# Mutational analysis of a nanobody against muconolactone delta-isomerase

A lone arginine stands out in the target site, the only basic residue on a largely helical patch rich in methionine. The target is muconolactone delta-isomerase from Chitinophagaceae, and the binder is a 112-residue nanobody. All structures and outcomes here are model predictions, not experimental results.

Target sequence: MKKFQAVIHFTMDDSFMNLIPSHRTYINYLINKKIVDSYAVSMESRTVWITINAESKTEADKYLAKSPLYRYWSYHIEELVVYDGQLFRLPTVQYN

Starting nanobody: EVQLVESGGGLVQAGGSLRLSCVASGIDSGSDLMAWYRQPPGNERDWVATIIFPLGSEADSVKGRFTVSRDNAKNTLYLQMNSLEPEDTATYYCWDKDVRIWGQGTLVTVSS

Folding the sequences together gives this model.
């Protein structure tokens, strides 16, 4: 299992906005399956960063291609050799 | 479990105003990305407005008439609807990026 970084630039219209709920459902599914480690969006440059666990760039690309927003995306994928940071998978019960 | 509860709908004359509210029950706050969608009778759900707190944006068809906002202290999402038209008749739904279930919505009927 390897890690890949997708760097995605997107355009937007009202149709894009109508697809956001279904896109979020898909992204949440990938996160829950541990296929996606992180998902971040910046509106400054209309960029999405997605970290993907896959066996190859081709497999990582197939996950991206299933997004409802795929037709709005222009992106490239890089294989990561170092991936480090503070990552949380929240337990079912929040700590007080 | 977190649930979204929409309210404030009703019957209103064309040119009138309504303010819709959405509260996320079961947690102390909604997310930083929330939106309003509407479903006209017999049609698909359409985007109306989105807030990436504190910034709001509205669809072209309602721009200038509708304003999305959020009250941090009350953790409530609002949709101020002015100059209502019969084509605004729909069930209005709140959406939150961290809540996967749609609420029941609130019906807005605009009569001419």
């Amino acid at each position: 299992m390897k890690k890949f970084q997708a760097v995605i630039h997107f355009t937007m219209d009202d149709s894009f906005m109508n697809l956001i709920p279904s896109h979020r459902t898909y992204i949440n599914y990938l996160i829950n399956k541990k296929i996606v480690d992180s998902y971040a969006v910046s509106m400054e440059s209309r960029t999405v960063w997605i970290t993907i666990n896959a066996e190859s760039k081709t497999e990582a690309d197939k996950y991206l291609a299933k997004s409802p927003l795929y037709r709005y995306w222009s992106y490239h994928i890089e294989e990561l050799v170092v991936y480090d940071g503070q990552l949380f998978r929240l337990p079912t019960v929040q700590y007080n | 479990e977190v649930q979204l509860v929409e309210s404030g709908g009703g019957l209103v004359q064309a040119g009138g105003s309504l303010r819709l509210s959405c509260v996320a029950s079961g947690i102390d706050s909604g997310s930083d990305l929330m939106a309003w969608y509407r479903q006209p009778p017999g049609n698909e759900r359409d985007w109306v407005a989105t807030i990436i707190f504190p910034l709001g944006s509205e669809a072209d068809s309602v721009k200038g008439r509708f304003t999305v906002s959020r009250d941090n202290a009350k953790n409530t999402l609002y949709l101020q609807m002015n100059s209502l038209e019969p084509e605004d008749t729909a069930t209005y739904y709140c959406w939150d990026k961290d809540v996967r279930i749609w609420g029941q919505g609130t019906l807005v009927t605009v009569s001419s």

Numbering runs sequentially along each chain and follows no antibody scheme. At the start, the binder's framework supplies much of the interface. Its Y37 hydrogen-bonds to the backbone of target M17 and, with binder W102, rests against target P21. Binder W47 lies against target D14 and M17 and makes a backbone hydrogen bond with N18. From the binder's loops, T50 in CDR2 meets target M17, and W95 in CDR3 spans target I20, P21 and R24. Each design is made from, and compared with, the best so far, called the incumbent.

(1) R100→Q. By the model's reckoning, this variant is a stronger binder than the starting nanobody. The CDR3 arginine only grazes target N28 and N32, whereas glutamine settles against N28 and hydrogen-bonds to both it and T25. A shorter, neutral amide that can donate and accept hydrogen bonds probably suits this polar stretch of helix better. The design becomes the incumbent.

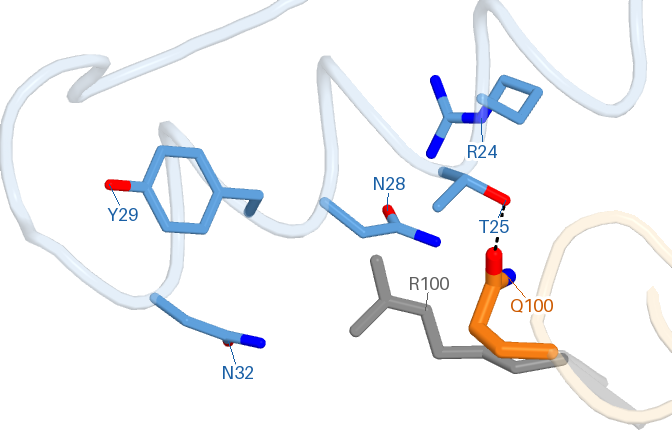
R100→Q near target T25, N28 and N32, with the old side chain in gray, the new one in orange and target residues in blue. In every panel, a dashed line is a polar contact in that particular model; the description keeps to bonds found in a majority of the models.

(2) L33→W + S57→Y. Against the incumbent, this pair is predicted to make a better binder. Neither original residue holds a steady contact with the target. Now W33 in CDR1 reaches target I20, and Y57 in CDR2 reaches target M43. The larger rings plausibly cover hydrophobic surface that leucine and serine cannot, although their separate shares are unknown. Both mutations are carried forward.

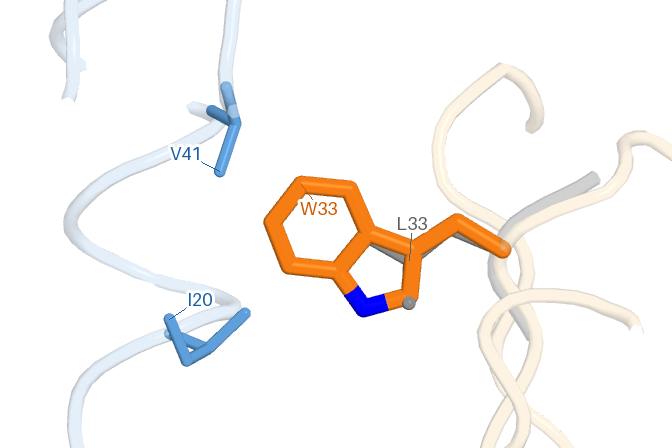
L33→W with target I20 and V41.

(3) Y57→F + A59→I. In simulations of the complex, this variant is predicted to bind far less favorably than the incumbent. Beforehand, CDR2 residue Y57 lies against target M43, and binder A59 skims target D14. The mutant cannot be placed reliably on the target, so its contacts are unknown. The lost hydroxyl, the added bulk near D14, or both may be responsible. Neither mutation is kept.

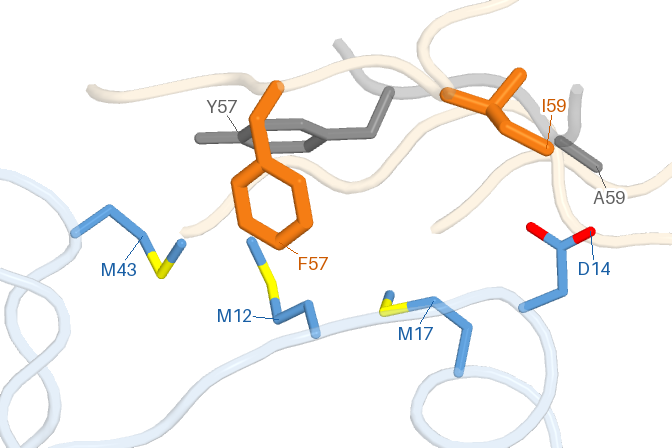
Y57→F + A59→I with target M12, D14, M17 and M43.

(4) K97→E + Q100→N. This design is computed to bind far more strongly than the incumbent. In CDR3, K97 holds a positive charge beside target R24. Glutamate keeps the packing, replaces the like-charge pairing with a salt bridge, and adds a backbone hydrogen bond to R24. At binder position 100, the shorter amide gives up a hydrogen bond to target N28, bonds to T25 and leans on R24. The charge reversal is a likely contributor, but this design does not isolate it. The pair enters the incumbent.

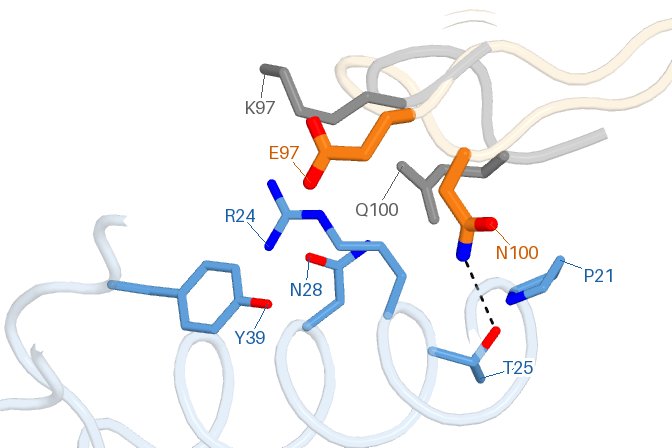
K97→E + Q100→N, with the old binder laid onto the new pose, near target R24, T25 and N28.

(5) S31→N. Introducing this mutation leaves the predicted affinity about the same. Neither serine nor asparagine at this CDR1 position makes a lasting contact with the target, which probably explains the indifference. The incumbent keeps S31.

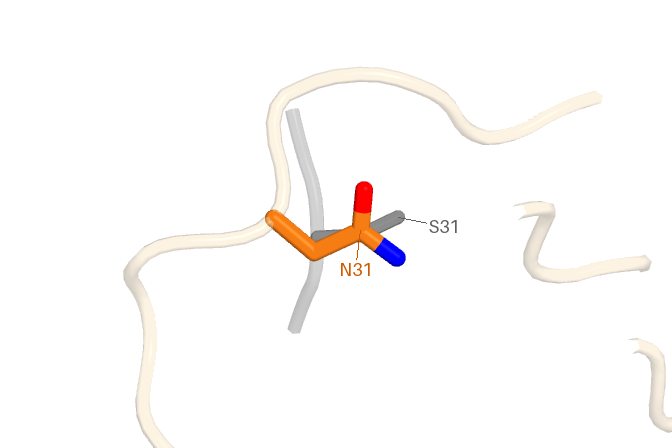
S31→N, with no target residue close enough to be drawn.

(6) I52→Y + E97→L. The model rates this variant a weaker binder than the incumbent. At position 52 in CDR2, tyrosine meets target M43 as isoleucine does. Leucine at 97 retains the packing and backbone hydrogen bond with target R24 but cannot form the salt bridge. Binder W33 gains contacts with target M17 and M43, evidently too little to compensate. Either mutation could carry the cost, and both are dropped.

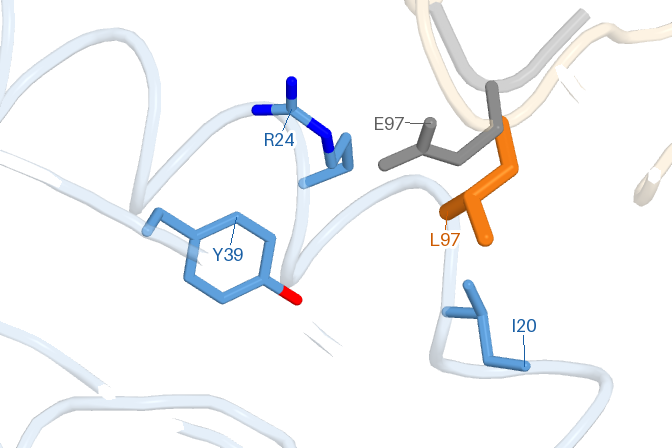
E97→L with target I20, R24 and Y39.

(7) G30→S + E97→L. Relative to the incumbent, these mutations are predicted to give a poorer binder. Position 30 in CDR1 has no stable target contact before or after. L97 again lacks the salt bridge to target R24, while binder D98 gains a backbone hydrogen bond to that arginine and binder W33 reaches target M43. The missing charge is the likelier cause. The incumbent stands.

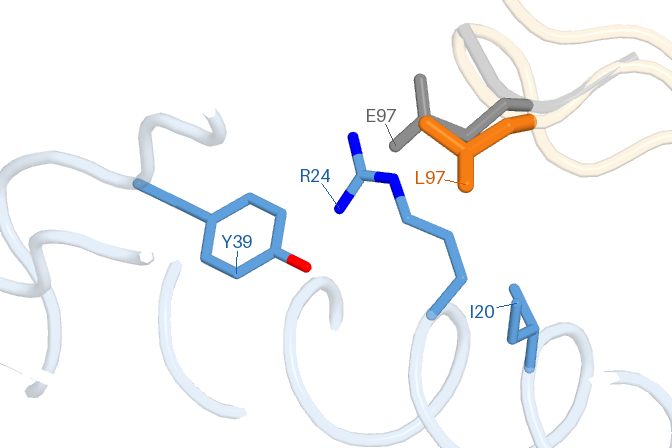
E97→L beside target I20, R24 and Y39.

(8) I52→Y + D98→R. In the simulated complex, this variant is predicted to bind less favorably than the incumbent. Y52 stays against target M43. In CDR3, D98 only brushes target R24, and its replacement only brushes R24 and N28. Binder Y57 gains contact with target M43, but binder W33 loses target I20 and binder N100 no longer leans on R24. A positive charge near the target's arginine may be unwelcome, though its effect cannot be separated from the tyrosine's. Neither mutation is retained.

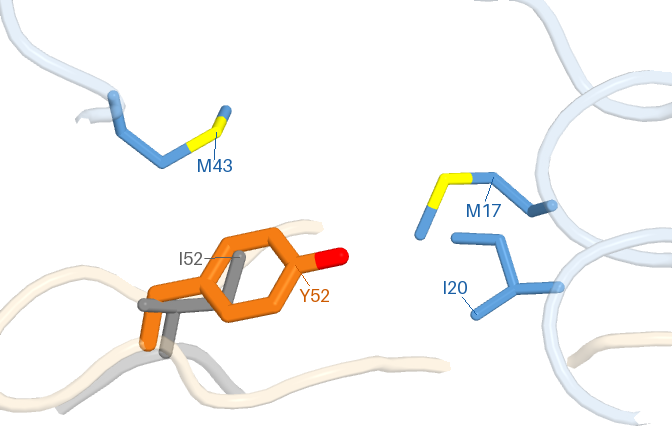
I52→Y with target M17, I20 and M43.

(9) E58→F. This design is expected to bind about as strongly as the incumbent. The CDR2 glutamate has no steady partner on the target, and phenylalanine makes only glancing contact with target D14. The ring apparently finds little surface to bury, and E58 stays.

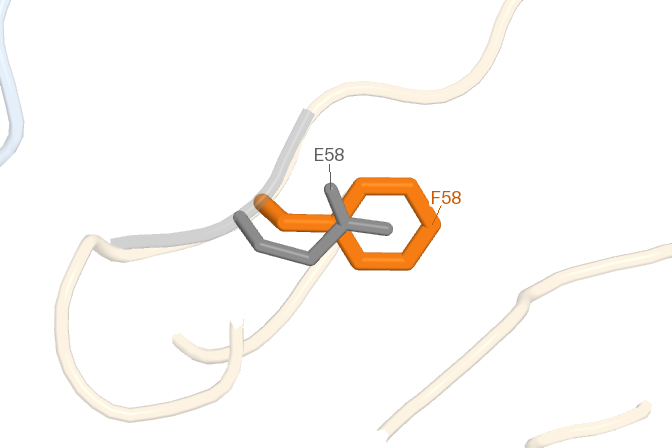
E58→F, with no target residue near enough to be drawn.

(10) E97→L. Introducing this mutation alone decreases the predicted affinity. Leucine preserves the packing and backbone hydrogen bond with target R24 but loses the salt bridge. The added contacts of binder W33 with target M43, and of binder D98 with R24, do not make up the difference. Isolated in this way, the result suggests that the glutamate's charge matters, and it could account for design 7. E97 remains.

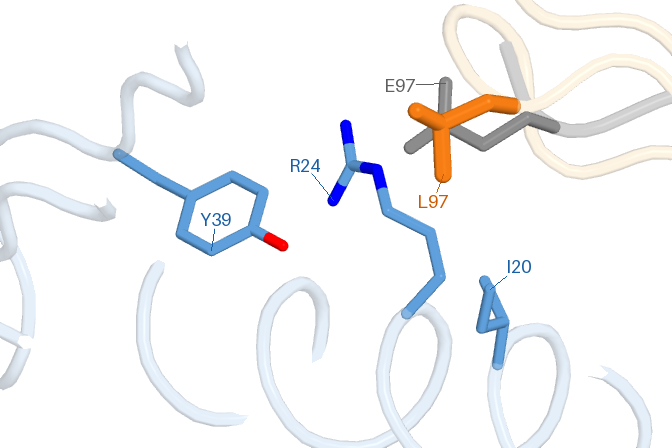
E97→L near target I20, R24 and Y39.

(11) I52→Y. By the model's estimate, this variant is a far weaker binder than the incumbent. Both side chains lie against target M43, so the contacts do not explain the loss; the ring may fit the available space poorly. The penalty is larger than in designs 6 and 8, which also contain Y52, suggesting that the effects do not simply add. The mutation is discarded.

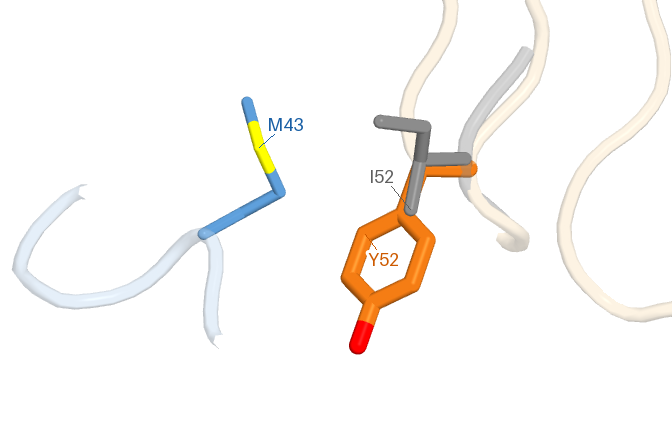
I52→Y with target M43.

(12) W95→I. Against the incumbent, this mutation is predicted to leave a much poorer binder. Tryptophan covers target I20, P21 and R24, whereas isoleucine reaches only P21. Binder W33 also loses target I20, and binder E97 loses its salt bridge with R24. The broad indole thus appears both to cover the helix and to support neighboring contacts. W95 is kept.

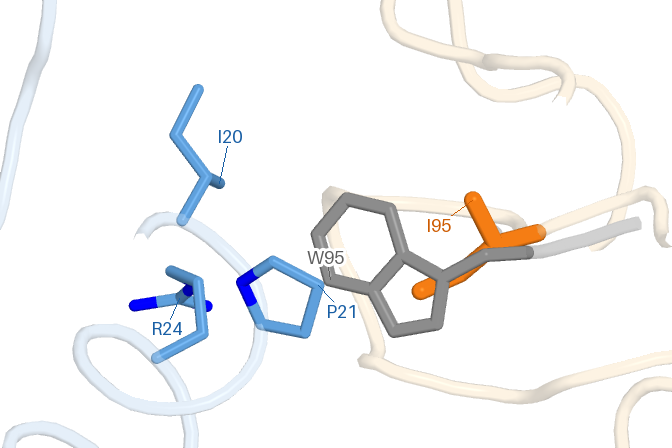
W95→I with target I20, P21 and R24.

(13) W95→M + E97→Y. In simulations, this variant is expected to bind far less favorably than the incumbent. Methionine, like isoleucine, retains only target P21 of the tryptophan's partners. Y97 meets target I20 and keeps the backbone hydrogen bond to R24, but forfeits the salt bridge and the packing against that arginine. Binder W33 again loses I20. A ring at 97 seems not to replace one at 95, and the incumbent is unchanged.

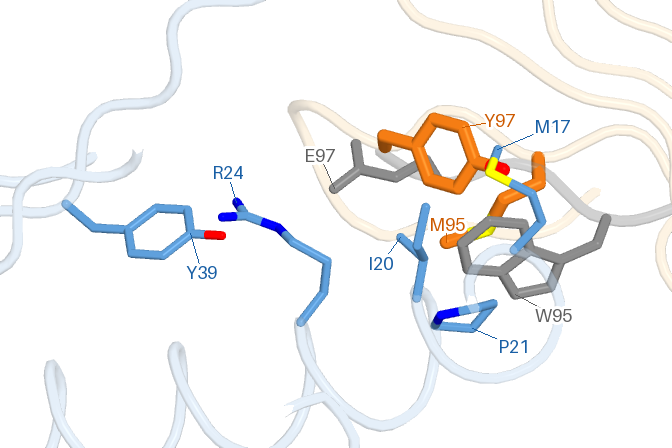
W95→M + E97→Y with target M17, I20, P21, R24 and Y39.

(14) E58→F + E97→L. This design is computed to bind more weakly than the incumbent. F58 just grazes target D14, and L97 gives up the salt bridge to target R24, with the same gains at binder W33 and D98 as in design 10. The outcome agrees with the single mutations, one neutral and one unfavorable. Neither is adopted.

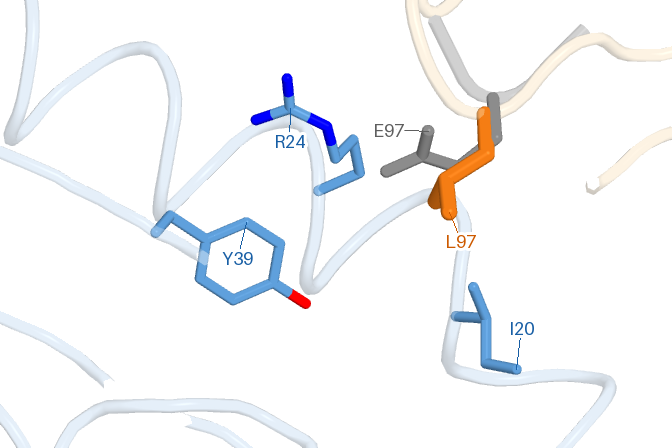
E97→L alongside target I20, R24 and Y39.

(15) I52→A. Introducing alanine here leaves the modelled affinity essentially unchanged. The small side chain all but loses target M43, while binder W33 and Y57 both gain contact with it. These rings may compensate for the missing isoleucine. With no clear gain, the incumbent keeps I52.

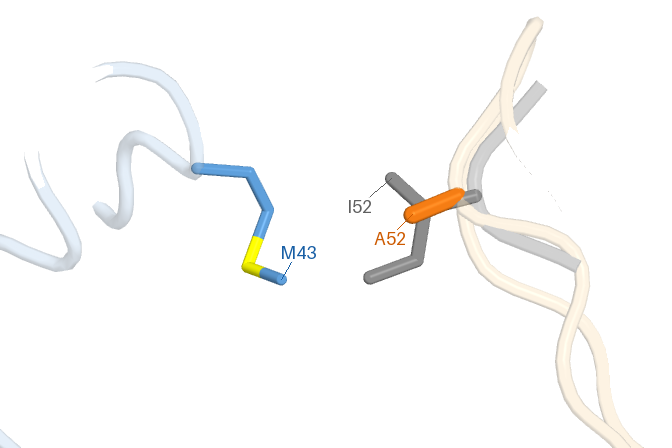
I52→A with target M43.

(16) I52→L. The model judges this variant a weaker binder than the incumbent. Leucine contacts target M43 just as isoleucine does, so the contacts offer no explanation. Since alanine is tolerated while leucine and tyrosine are not, ill-fitting bulk may cost more here than missing bulk. The mutation is not kept.

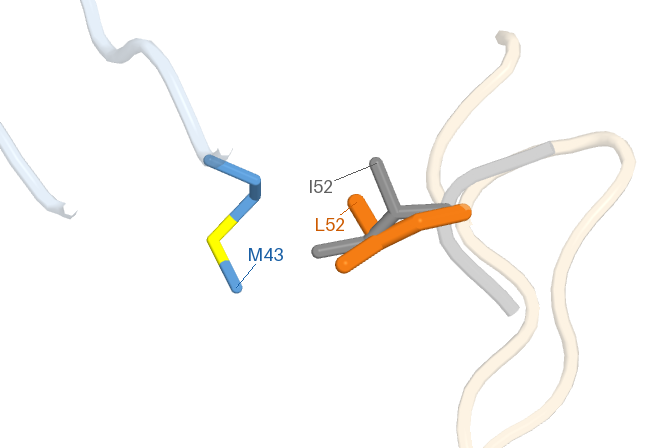
I52→L with target M43.

The best design overall is design 4, which differs from the start by L33→W + S57→Y + K97→E + R100→N. It is predicted to bind far better than the starting nanobody, and its interface is modelled with confidence.

Final nanobody: EVQLVESGGGLVQAGGSLRLSCVASGIDSGSDWMAWYRQPPGNERDWVATIIFPLGYEADSVKGRFTVSRDNAKNTLYLQMNSLEPEDTATYYCWDEDVNIWGQGTLVTVSS

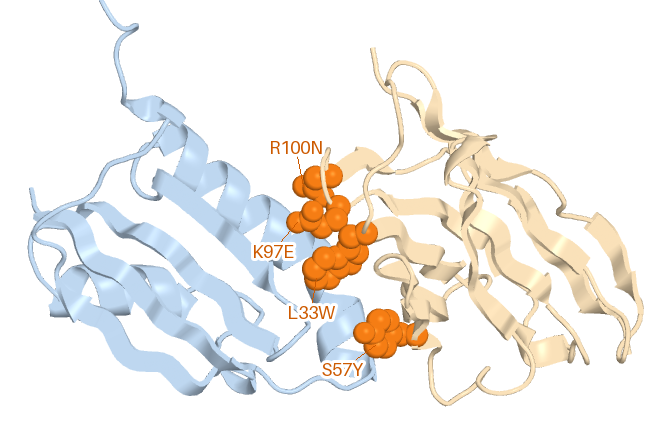
The whole final complex, with the target in pale blue, the binder in pale orange and the side chains that differ from the start as orange spheres.

Against this target, the predictions favor a binder that surrounds target R24. That means a broad aromatic at binder position 95, where tryptophan spans target I20, P21 and R24, and an acid at binder position 97, where glutamate forms the salt bridge. A neutral amide at binder position 100 suits target T25. Binder W33 and Y57, favored as a pair, extend the hydrophobic contact to target I20 and, in the final model, M12. Binder position 52, beside target M43, accepts isoleucine or alanine. Binder Y37, W47, T50 and W102 cover target D14, M17, N18 and P21, and binder D60 contacts D14 despite their like charges, but none of these is tested by mutation.

The predictions disfavor smaller aliphatic side chains at binder position 95, loss of the negative charge at 97, leucine or tyrosine at 52, and the combination Y57→F + A59→I. They show no benefit from the mutations tried at 31 and 58, which have little or no contact with the target.